# Fitting a three-helix minibinder to a Bacillota metal-binding protein

The target is a predicted metal-binding protein from Bacillota, and the sequence shown may be one domain of it.

Target sequence: MDENQEKIIEELKDLAIENEASNVALIKIDDIRFSSEFRDICETKTCGAYGTNWMCPPYIGDIHKLMLKAQSFKDGLIIQTIDHLEDSFDIQGMLNAGKTINNLARKLKNSHIIKKLGEIMVLGSGACGYCKKCSVLNNASCPFPNMAVSSIEAYGIDASSLAKAGNLNYINGQNTVTYYSLILFNQRK

The starting design is a 66-residue minibinder made of three helices.

Starting binder: RGEMFARILAEVFENPDDFEESAEIMKELFKEEAEKLGMSPEEQQAEFQELFRLFMVYYSRYKNNN

The two are predicted to dock like this:
Amino acid sequence: MDENQEKIIEELKDLAIENEASNVALIKIDDIRFSSEFRDICETKTCGAYGTNWMCPPYIGDIHKLMLKAQSFKDGLIIQTIDHLEDSFDIQGMLNAGKTINNLARKLKNSHIIKKLGEIMVLGSGACGYCKKCSVLNNASCPFPNMAVSSIEAYGIDASSLAKAGNLNYINGQNTVTYYSLILFNQRK
Amino acid sequence: RGEMFARILAEVFENPDDFEESAEIMKELFKEEAEKLGMSPEEQQAEFQELFRLFMVYYSRYKNNN
């Protein structure tokens, strides 16, 4: 990694921490686990249940193409948020935590500093959450592409392997939720 | 565990569109599977959070009336 890119990465880490990230870590994409197992099972067992839902291929996209796209990058910056829950099944707390990590991902995605990394991809956790009703349900293109955030789940990325690769804790205490954003890029050598 | 999550989500999405109702059904189904598999509370916390992230990805795309 050249000196200029190292400085850019440090500025991104600082920006993430300033905007509520609990931890950040630089990783190699080769060190994380990708799996299509859940998607493959869902497509064979649940596709017929709703006909046009996310589990039918055209709507969600081909998981293998998504994983290949993510694996075309060599490096990643993990952004981890840790939020408190009322209990281990606190749905509202998990929703709020999802808004926090994906809003952070949007801030990073739209930062001036990230443009200096060249080709990048920014992922969050769970639902994008920017619009109340996503236009994808009407087979329409996203009207806010700069605010749209896909997820590590949609790309078949195993969150526990992110934590392991970043030397971060996957579970961070009783009644907490830990969510991830991942910036995929390539270091210059 | 991919099979467990897929079974739970398939059943959840056969039920009413109300978000709170869908989330409660998901919790009930997960707790039943966790008990059968003998999951510790820490394991349940970790696994349910992953299931919830998947639920949110699929719920927002299919039943997006939120």
């Amino acid at each position: 990694m050249d000196e200029n890119q190292e400085k850019i990465i440090e500025e991104l880490k600082d920006l993430a921490i300033e905007n509520e990230a609990s931890n950040v870590a630089l990783i190699k994409i080769d060190d994380i686990r990708f799996s299509s197992e859940f998607r493959d099972i869902c497509e064979t067992k649940t596709c017929g249940a709703y006909g046009t839902n996310w589990m039918c291929p055209p709507y969600i996209g081909d998981i293998h193409k998504l994983m290949l796209k993510a694996q075309s990058f060599k490096d990643g910056l993990i952004i981890q948020t840790i939020d408190h829950l009322e209990d281990s099944f606190d749905i509202q707390g998990m929703l709020n935590a999802g808004k926090t990590i994906n809003n952070l991902a949007r801030k990073l995605k739209n930062s001036h500093i990230i443009k200096k990394l060249g080709e990048i991809m920014v992922l969050g956790s769970g639902a994008c959450g920017y619009c109340k009703k996503c236009s994808v349900l009407n087979n329409a293109s996203c009207p806010f592409p700069n605010m749209a955030v896909s997820s590590i789940e949609a790309y078949g990325i195993d969150a526990s392997s992110l934590a392991k690769a970043g030397n971060l804790n996957y579970i961070n205490g009783q009644n907490t939720v830990t969510y991830y954003s991942l910036i995929l890029f390539n270091q210059r050598k | 565990r991919g099979e467990m999550f897929a079974r739970i989500l398939a059943e959840v999405f056969e039920n009413p569109d109300d978000f709170e109702e869908s989330a409660e059904i998901m919790k009930e189904l997960f707790k039943e599977e966790a008990e059968k598999l003998g999951m510790s509370p820490e394991e349940q916390q970790a696994e349910f959070q992953e299931l919830f992230r998947l639920f949110m990805v699929y719920y927002s795309r299919y039943k997006n009336n939120n």

In the modelled complex, helix 1 of the binder lays Phe5, Ala6 and Leu9 against target Phe38. Helix 2 brings Phe19 and Ala23 to target Ile91, with Phe19 also reaching Leu95, while Lys27, Phe30 and Lys31 lie against target Phe89.

Helix 3 does most of the work. Its Phe48 and Phe52 fill the greasy patch around target Ile91 and Met94. Gln45 hydrogen-bonds to target Ser88 and to the backbone of Gly173, Asn175 and Thr176. Arg53 forms a salt bridge with target Glu153, and Tyr58 and Tyr62 sit by target Trp54.

The structures here, and every gain, loss or lack of change, are computed estimates, not measurements. Each step tests substitutions on the parent sequence, meaning the best design so far.

## Tyrosine 58 to phenylalanine

What does the hydroxyl of binder Tyr58 contribute? This helix 3 residue touches target Phe38, Trp54, Met55 and Ile60, and the substitution removes only its hydroxyl group.

Predicted affinity is essentially unchanged, so the parent sequence stays as it was. Phe58 keeps its contact with target Met55 but loses the other three. The hydroxyl is probably not essential, since the aromatic ring remains.

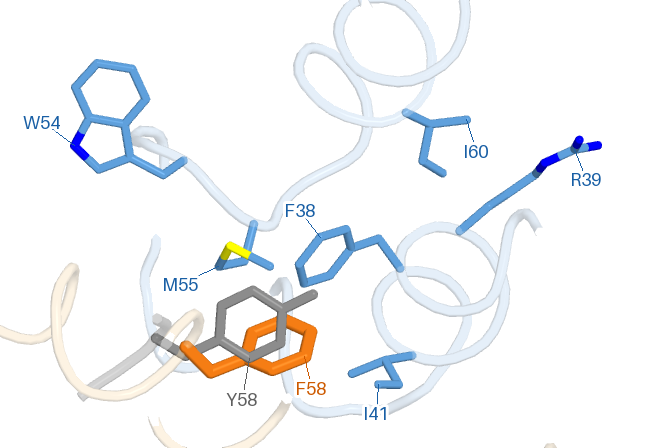
Binder tyrosine 58 to phenylalanine, with target Phe38, Trp54, Met55 and Ile60 among the residues drawn; the old side chain is gray, the new one orange and the target blue. These views use one predicted model apiece and draw its polar contacts as dashes; the text follows the consensus of the predictions, so the two can differ.

## Valine 57 to isoleucine, tyrosine 58 to phenylalanine

Does a slightly larger side chain at position 57 help when Phe58 is also present? Binder Val57 rests on target Gly126, and Tyr58 has the contacts described above.

The pair is expected to reduce affinity, and the parent sequence is kept. Because Phe58 alone is neutral, adding Ile57 seems to be what hurts in this pairing. The contacts don't say why: Ile57 gains target Met55 and Glu153 while keeping Gly126, although neighbouring Met56 loses target Ala127.

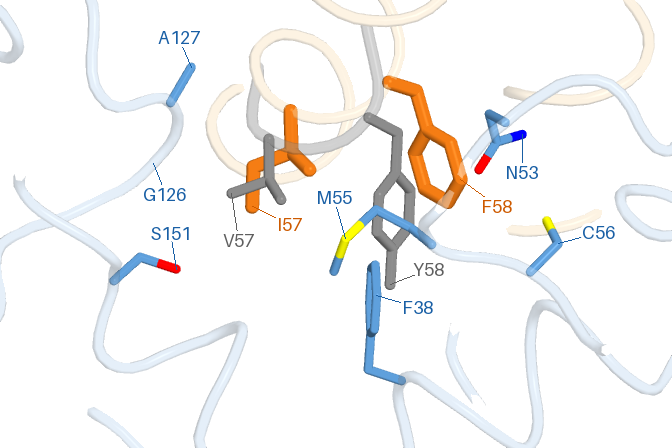
Binder valine 57 to isoleucine and tyrosine 58 to phenylalanine, near target Phe38, Met55, Gly126 and Ala127.

## Phenylalanine 19 to isoleucine, arginine 53 to methionine, valine 57 to histidine, arginine 61 to valine

Can four substitutions across helices 2 and 3 rework the interface together? Binder Phe19 touches target Ile91 and Leu95; Arg53 pairs with Glu153 and also meets Tyr179; Val57 rests on Gly126; Arg61 lies on Tyr59 and Ile60 and hydrogen-bonds to the backbone of Tyr59.

The modelled interface deteriorates, and none of the four is carried forward. Met53 spreads over target Ile152, Glu153, Ala159 and Tyr179, and His57 hydrogen-bonds to Ser151. Ile19, however, no longer reaches Ile91, and Gln45 loses its hydrogen bonds to Ser88 and Asn175. The smaller side chain at 19 may contribute, but the step doesn't separate the four.

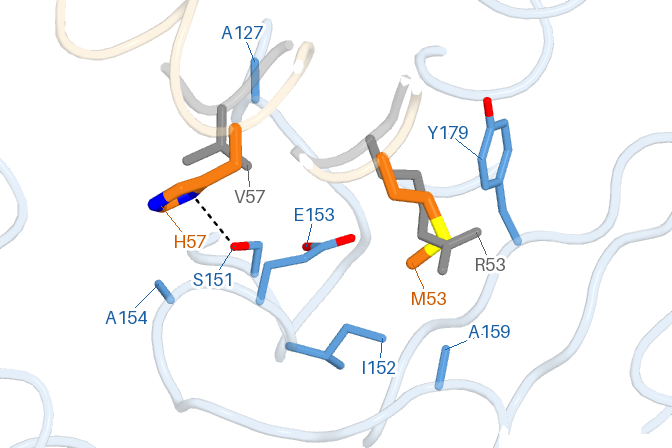
Binder arginine 53 to methionine and valine 57 to histidine, with target Ser151, Glu153, Ala159 and Tyr179 among those drawn.

## Lysine 27 to proline

Will helix 2 accept a proline where binder Lys27 lies against target Phe89?

The substitution is predicted to diminish binding, so Lys27 stays. Pro27 still touches Phe89, but binder Arg61 and Asn64, far along the chain, lose contacts with target Ile60 and Leu137. A likely reason is that proline fits poorly within a helix, which may disturb how the binder sits.

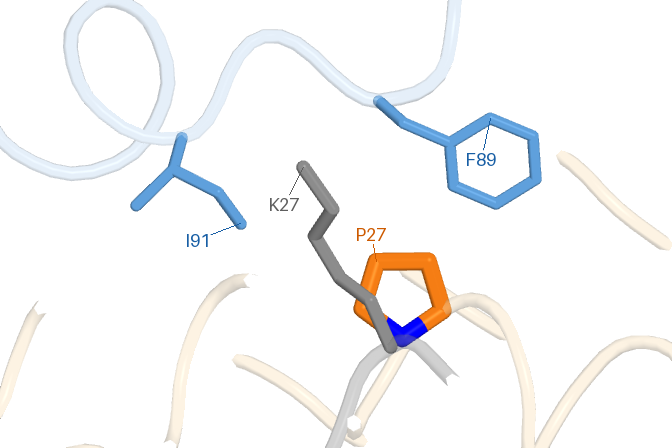
Binder lysine 27 to proline, beside target Phe89 and Ile91.

## Lysine 31 to tryptophan, glutamate 50 to glutamine

Could a large aromatic at position 31 make more of target Phe89, while position 50 gives up its charge? Binder Lys31 already lies on Phe89, and Glu50 only grazes target Tyr170.

Predicted affinity falls sharply, and the parent sequence is unchanged. The model no longer settles on a reliable placement for the binder, so there are no new contacts to interpret. Nothing here shows which substitution is responsible.

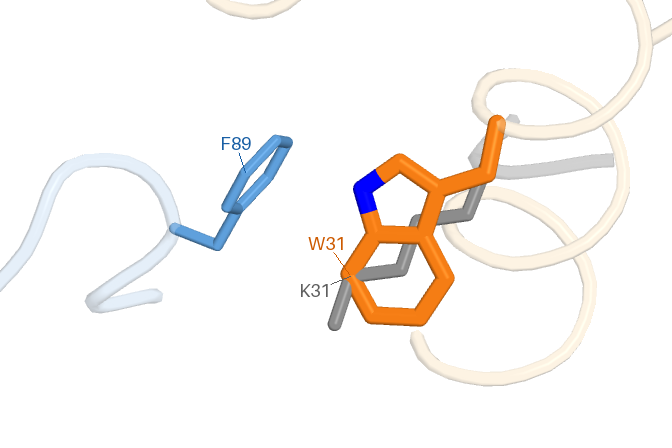
Binder lysine 31 to tryptophan, shown with target Phe89.

## Arginine 61 to leucine

Does position 61 need its positive charge? Binder Arg61, near the end of helix 3, lies on target Tyr59 and Ile60 and hydrogen-bonds to the backbone of Tyr59.

The prediction comes out level, and Arg61 is retained. Leu61 makes only fleeting contact with target Trp54, Val136 and Leu137. Arginine's charge and hydrogen bond therefore appear to add little overall.

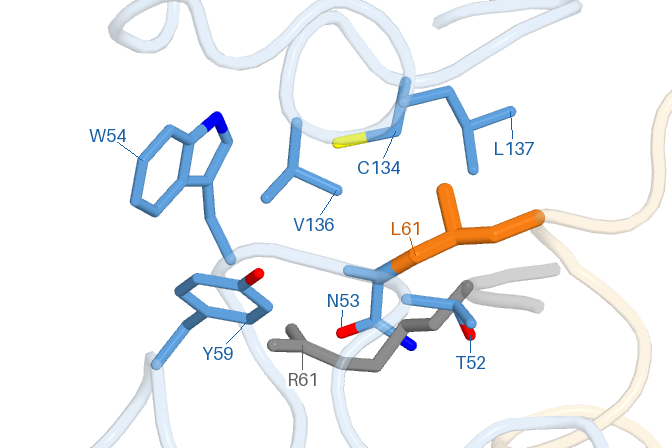
Binder arginine 61 to leucine, with target Trp54, Tyr59, Val136 and Leu137 among those drawn.

## Glutamate 3 to glutamine, phenylalanine 13 to tyrosine, phenylalanine 48 to valine, tyrosine 62 to histidine

What follows when two large aromatics shrink and two other residues change their polarity? Binder Phe48 covers target Phe89, Ile91 and Met94, and Tyr62 touches Asn53 and Trp54. Glu3 and Phe13 make only light contact, with Ile41 and Trp54 respectively.

The set is expected to reduce affinity and is not carried forward. The binder shifts on the target. Val48 keeps only Phe89, Tyr13 moves to Gly48, and His62 meets Tyr50 and Leu137. The smaller Val48 probably fills the greasy patch less well, though its share of the loss is not isolated.

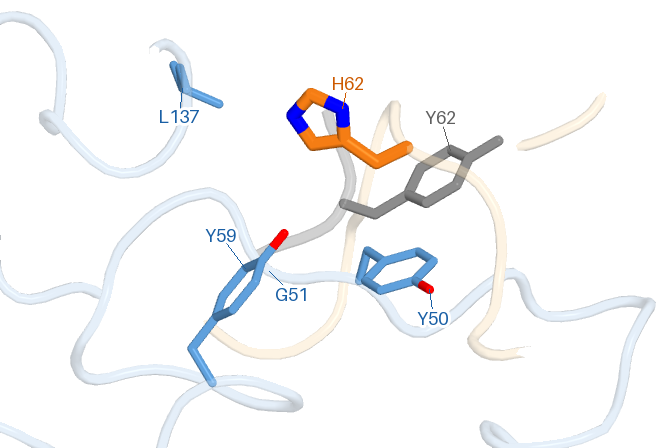
Binder tyrosine 62 to histidine, with the old binder laid onto the new pose, near target Tyr50, Gly51, Tyr59 and Leu137.

## Leucine 54 to phenylalanine, arginine 61 to lysine

Is there room for an aromatic at position 54, with a shorter positive side chain at 61? Binder Leu54 touches target Phe38 and Glu153, and Arg61 meets Tyr59 and Ile60.

Predicted affinity falls, leaving the parent sequence in place. Phe54 keeps Glu153 but loses Phe38, while Lys61 comes only loosely near Ile60 and Leu137. The lost contact with Phe38 may matter, but the two substitutions are tested only together.

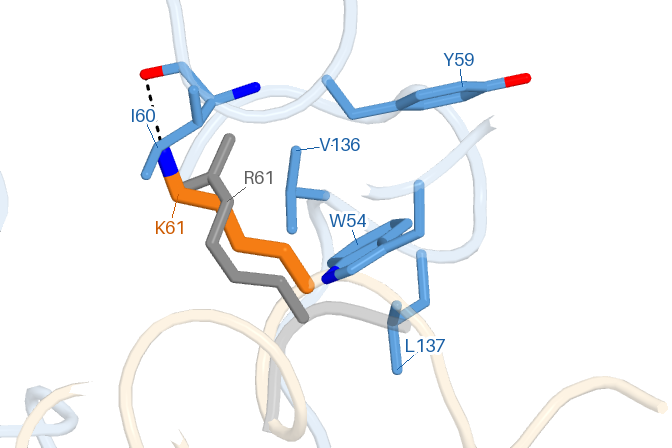
Binder arginine 61 to lysine, with target Trp54, Tyr59, Ile60 and Leu137 among those drawn.

## Methionine 56 to tryptophan, valine 57 to threonine, tyrosine 58 to alanine, tyrosine 62 to lysine

Can a new tryptophan make up for two missing tyrosines? Binder Met56 touches target Leu95 and Ala127, Val57 rests on Gly126, Tyr58 spans Phe38 to Ile60, and Tyr62 meets Asn53 and Trp54.

The modelled interface neither improves nor deteriorates overall, and the parent sequence is kept. The binder shifts. Trp56 adds target Gly98 and Gly126, and Thr57 reaches Trp54, Glu153 and Ala154, but Ala58 keeps only Trp54. Lys62 hydrogen-bonds to the backbone of Thr52. Gains and losses may cancel, as Phe19 also loses Ile91.

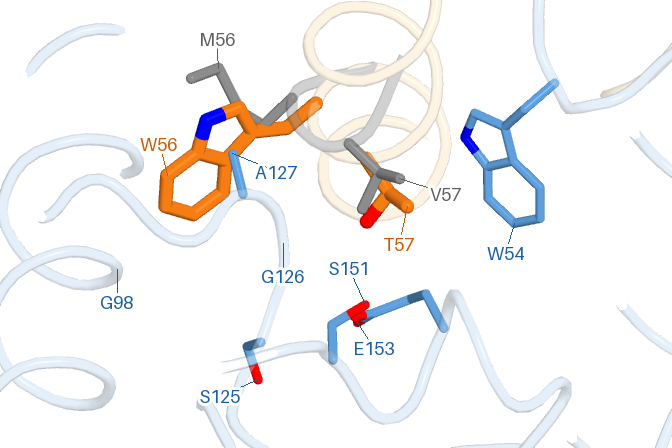
Binder methionine 56 to tryptophan and valine 57 to threonine, near target Trp54, Gly98, Gly126 and Glu153.

## Phenylalanine 13 to leucine

How much does a ring matter where contact is slight? Binder Phe13, in helix 1, only brushes target Trp54.

This single substitution is predicted to diminish binding, so Phe13 remains. Leu13 has no lasting contact with the target. Losing an aromatic partner for Trp54 is a plausible cause.

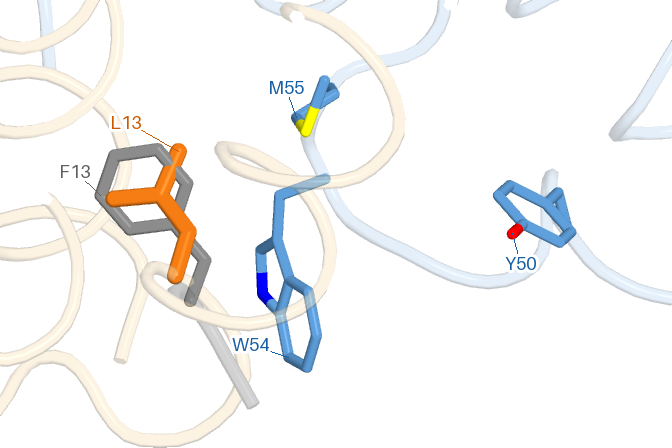
Binder phenylalanine 13 to leucine, near target Tyr50, Trp54 and Met55.

## Arginine 53 to proline, valine 57 to isoleucine

What if the salt bridge to target Glu153 is given up for a proline, with isoleucine again at 57? Binder Arg53 also touches Tyr179, and Val57 rests on Gly126.

Predicted affinity rises, and both substitutions enter the parent sequence. Pro53 still touches Glu153 and Tyr179, and Ile57 stays on Gly126. Nearby, Gln49 gains a hydrogen bond to the backbone of Thr178, while Gln45 loses those to Ser88 and Asn175. This mixed picture doesn't clearly explain the gain, and neither substitution is tested alone.

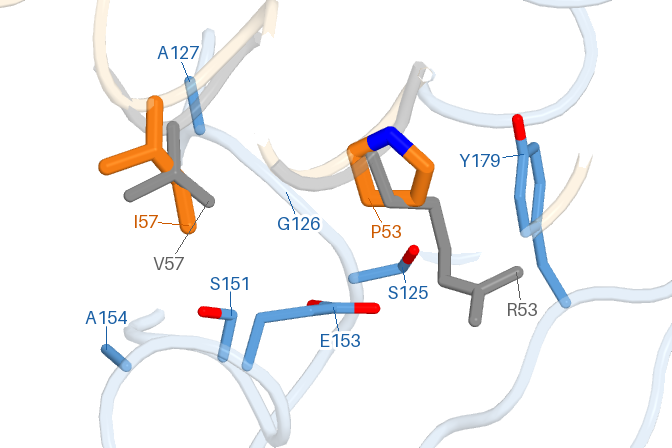
Binder arginine 53 to proline and valine 57 to isoleucine, with target Gly126, Glu153 and Tyr179 among those drawn.

## Arginine 61 to alanine

With Pro53 and Ile57 in place, can position 61 be trimmed almost to nothing? In this parent sequence, binder Arg61 lies on target Tyr59, Ile60 and Leu137.

The substitution is predicted to boost binding, and Ala61 is carried forward. It exchanges those three contacts for one with target Trp54. Its small size may suit the space beside that ring, though contact counting alone would not have foretold a gain.

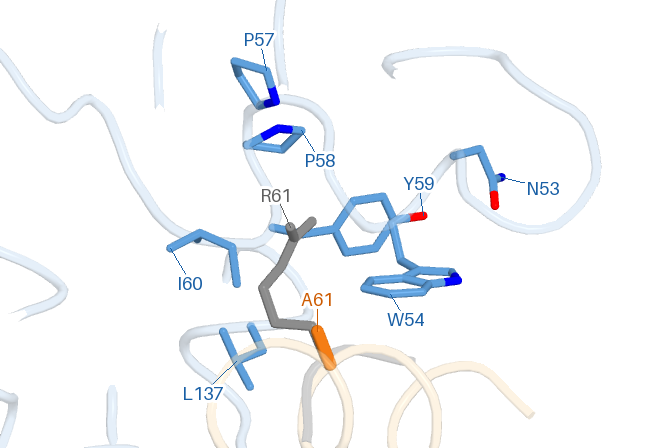
Binder arginine 61 to alanine, with target Trp54, Tyr59, Ile60 and Leu137 among those drawn.

## Tyrosine 58 to phenylalanine, tyrosine 62 to lysine

Does the improved parent sequence still need both tyrosines near target Trp54? Binder Tyr58 touches Phe38, Trp54, Met55 and Ile60; Tyr62 touches Trp54.

No real change is predicted, and neither substitution is kept. Phe58 holds Phe38 and Met55 and adds Cys42, while Lys62 finds no stable target contact. The retained ring at 58 may help offset the loss at 62.

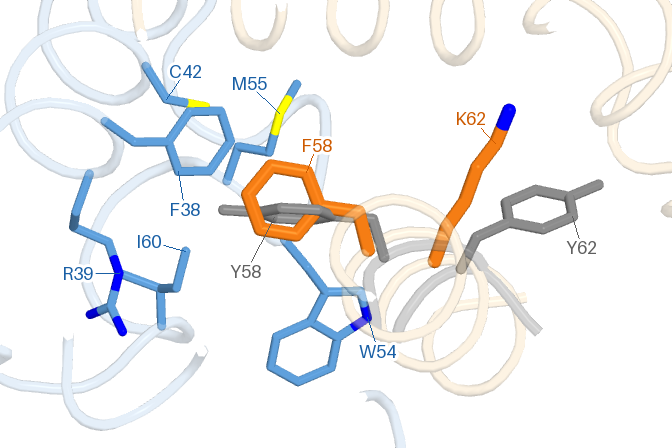
Binder tyrosine 58 to phenylalanine and tyrosine 62 to lysine, with target Phe38, Cys42, Trp54 and Met55 among those drawn.

## Phenylalanine 5 to valine, phenylalanine 13 to arginine, phenylalanine 30 to leucine, leucine 54 to histidine

How far can the greasy face of the binder be cut back? Phe5 touches target Phe38, Phe13 touches Trp54, Phe30 touches Phe89, and Leu54 touches Phe38 and Glu153.

The four together are expected to reduce affinity severely, and all are dropped. The model gives no dependable arrangement of the complex. Losing so much nonpolar surface at once is a reasonable explanation, but no single position can be blamed.

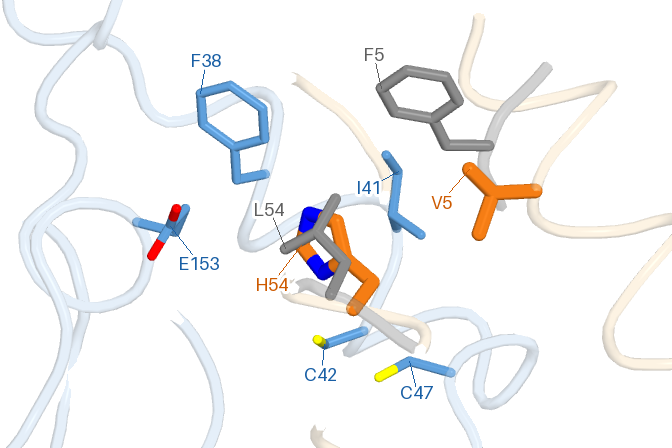
Binder leucine 54 to histidine and phenylalanine 5 to valine, with target Phe38, Ile41, Cys42 and Glu153 among those drawn.

## Phenylalanine 13 to isoleucine, lysine 27 to leucine

Would branched, greasy side chains serve at positions 13 and 27? Binder Phe13 touches target Trp54, and Lys27 touches Phe89.

The modelled interface deteriorates, so the parent sequence stands. Ile13 loses Trp54, whereas Leu27 keeps Phe89. The missing ring at 13 is a likely contributor, in line with the leucine tried there alone; the effect of Leu27 remains unseparated.

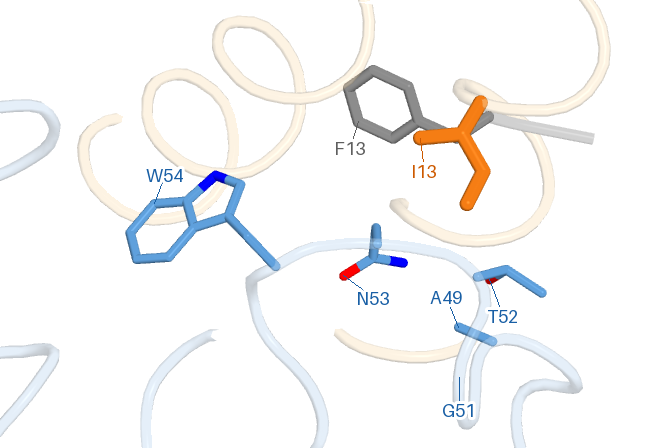
Binder phenylalanine 13 to isoleucine, with target Gly51, Thr52, Asn53 and Trp54 among those drawn.

## Glycine 2 to tyrosine, alanine 10 to isoleucine, glutamate 50 to aspartate, tyrosine 58 to phenylalanine

Can helix 1 take on more of the target while helix 3 is adjusted? Binder Gly2 barely meets target Glu37, Phe38 and Ile41, and Ala10 touches Thr46. Glu50 lies close to the like-charged Asp158, and Tyr58 keeps its four contacts.

The combination is expected to enhance affinity, and all four substitutions join the parent sequence. Tyr2 lies firmly on Glu37 and Phe38, Ile10 adds Lys45, and Asp50 hydrogen-bonds to Tyr170. Larger side chains on helix 1 probably help by covering more surface, but the gain belongs to the set.

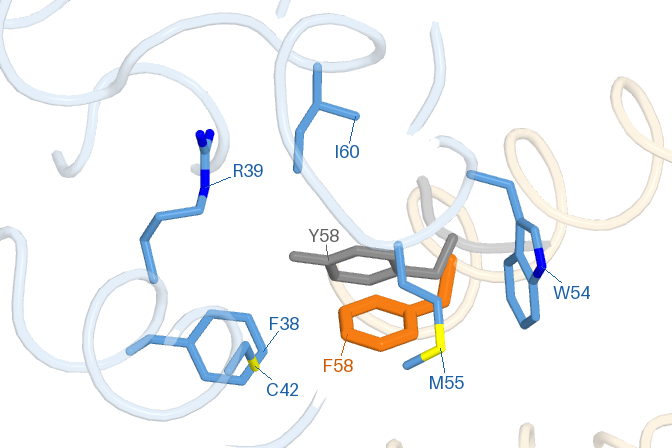
Binder tyrosine 58 to phenylalanine, with target Phe38, Cys42, Trp54 and Met55 among those drawn.

## Glutamate 3 to aspartate, phenylalanine 30 to leucine, phenylalanine 52 to methionine, isoleucine 57 to glutamate

What happens when two rings are removed and a charge is placed at 57? Binder Phe30 touches target Phe89, Phe52 touches Ile91, Met94 and Leu95, Ile57 rests on Gly126, and Glu3 skims Ile41.

Predicted affinity drops by a large margin, and nothing is carried forward. The complex has no trustworthy modelled pose. Weakening the nonpolar contacts is a plausible cause, with the individual shares unknown.

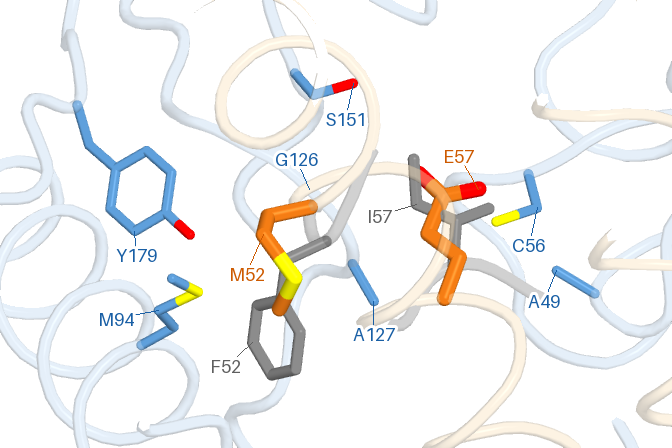
Binder isoleucine 57 to glutamate and phenylalanine 52 to methionine, with target Met94, Gly126 and Tyr179 among those drawn.

## Phenylalanine 19 to glutamate

Can binder Phe19, set against target Ile91 and Leu95, be replaced by a charged residue?

The substitution is predicted to diminish binding, and Phe19 is retained. Glu19 still touches Leu95 but leaves Ile91. Elsewhere, binder Glu3 gains a salt bridge with target Lys45, while Arg1 loses its hydrogen bond to Tyr170. A negative charge probably suits this greasy patch poorly.

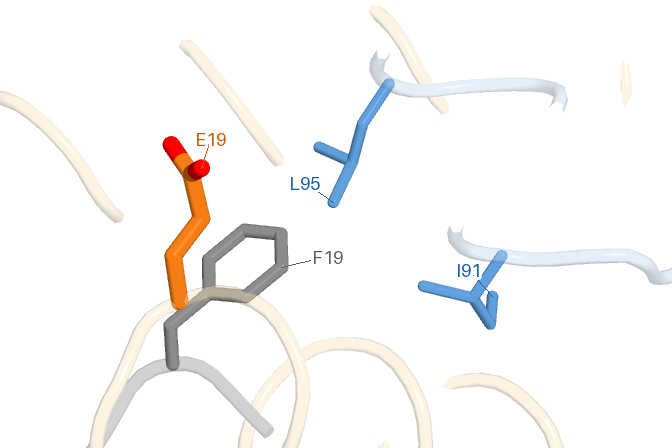
Binder phenylalanine 19 to glutamate, beside target Ile91 and Leu95.

## The best design

The best design is the parent sequence carrying Tyr2, Ile10, Asp50, Pro53, Ile57, Phe58 and Ala61. It is predicted to bind far more strongly than the starting design.

Final binder: RYEMFARILIEVFENPDDFEESAEIMKELFKEEAEKLGMSPEEQQAEFQDLFPLFMIFYSAYKNNN

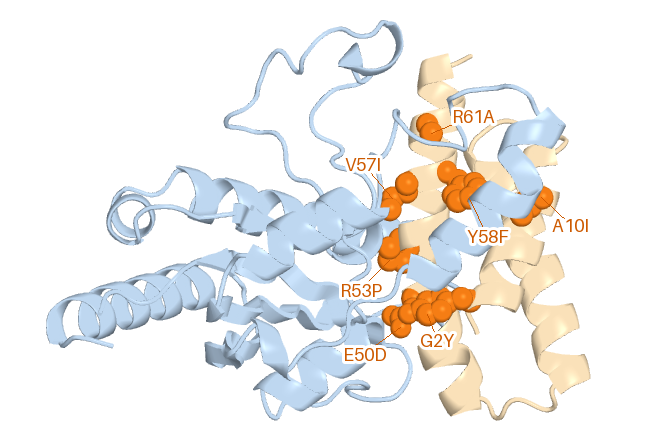
The whole final complex, with the target pale blue, the binder pale orange and the side chains that differ from the start as orange spheres.

## What this target wants from a binder

The predictions favor a broad nonpolar face with a few well-placed polar contacts. On helix 2, keep Phe19 against target Ile91 and Leu95: glutamate alone is predicted to hurt, and isoleucine appears in a losing set. On helix 1, keep an aromatic phenylalanine at 13 near target Trp54, since leucine alone is unfavorable. Phe5, Phe30, Phe48, Phe52 and Leu54 also line the modelled interface, and every set that alters them loses, though none is tested singly.

Position 58 is forgiving. Phenylalanine does as well as tyrosine there, and it belongs to the final design. At 61, small alanine is favored, while leucine merely matches arginine. Pro53 with Ile57 is favored as a pair, yet Ile57 looks unhelpful beside Phe58 in the original setting, so its value depends on its surroundings. Tyr2, Ile10 and Asp50 are promising as a group that extends contact to target Glu37, Lys45 and Tyr170.

Avoid proline at 27, and be wary of placing charge in the greasy patches or trimming several large nonpolar residues together. Gln45 and Gln49 supply hydrogen bonds to the target's backbone around residues 173 to 178; they are never substituted here, so keeping them is a cautious choice, not a tested rule.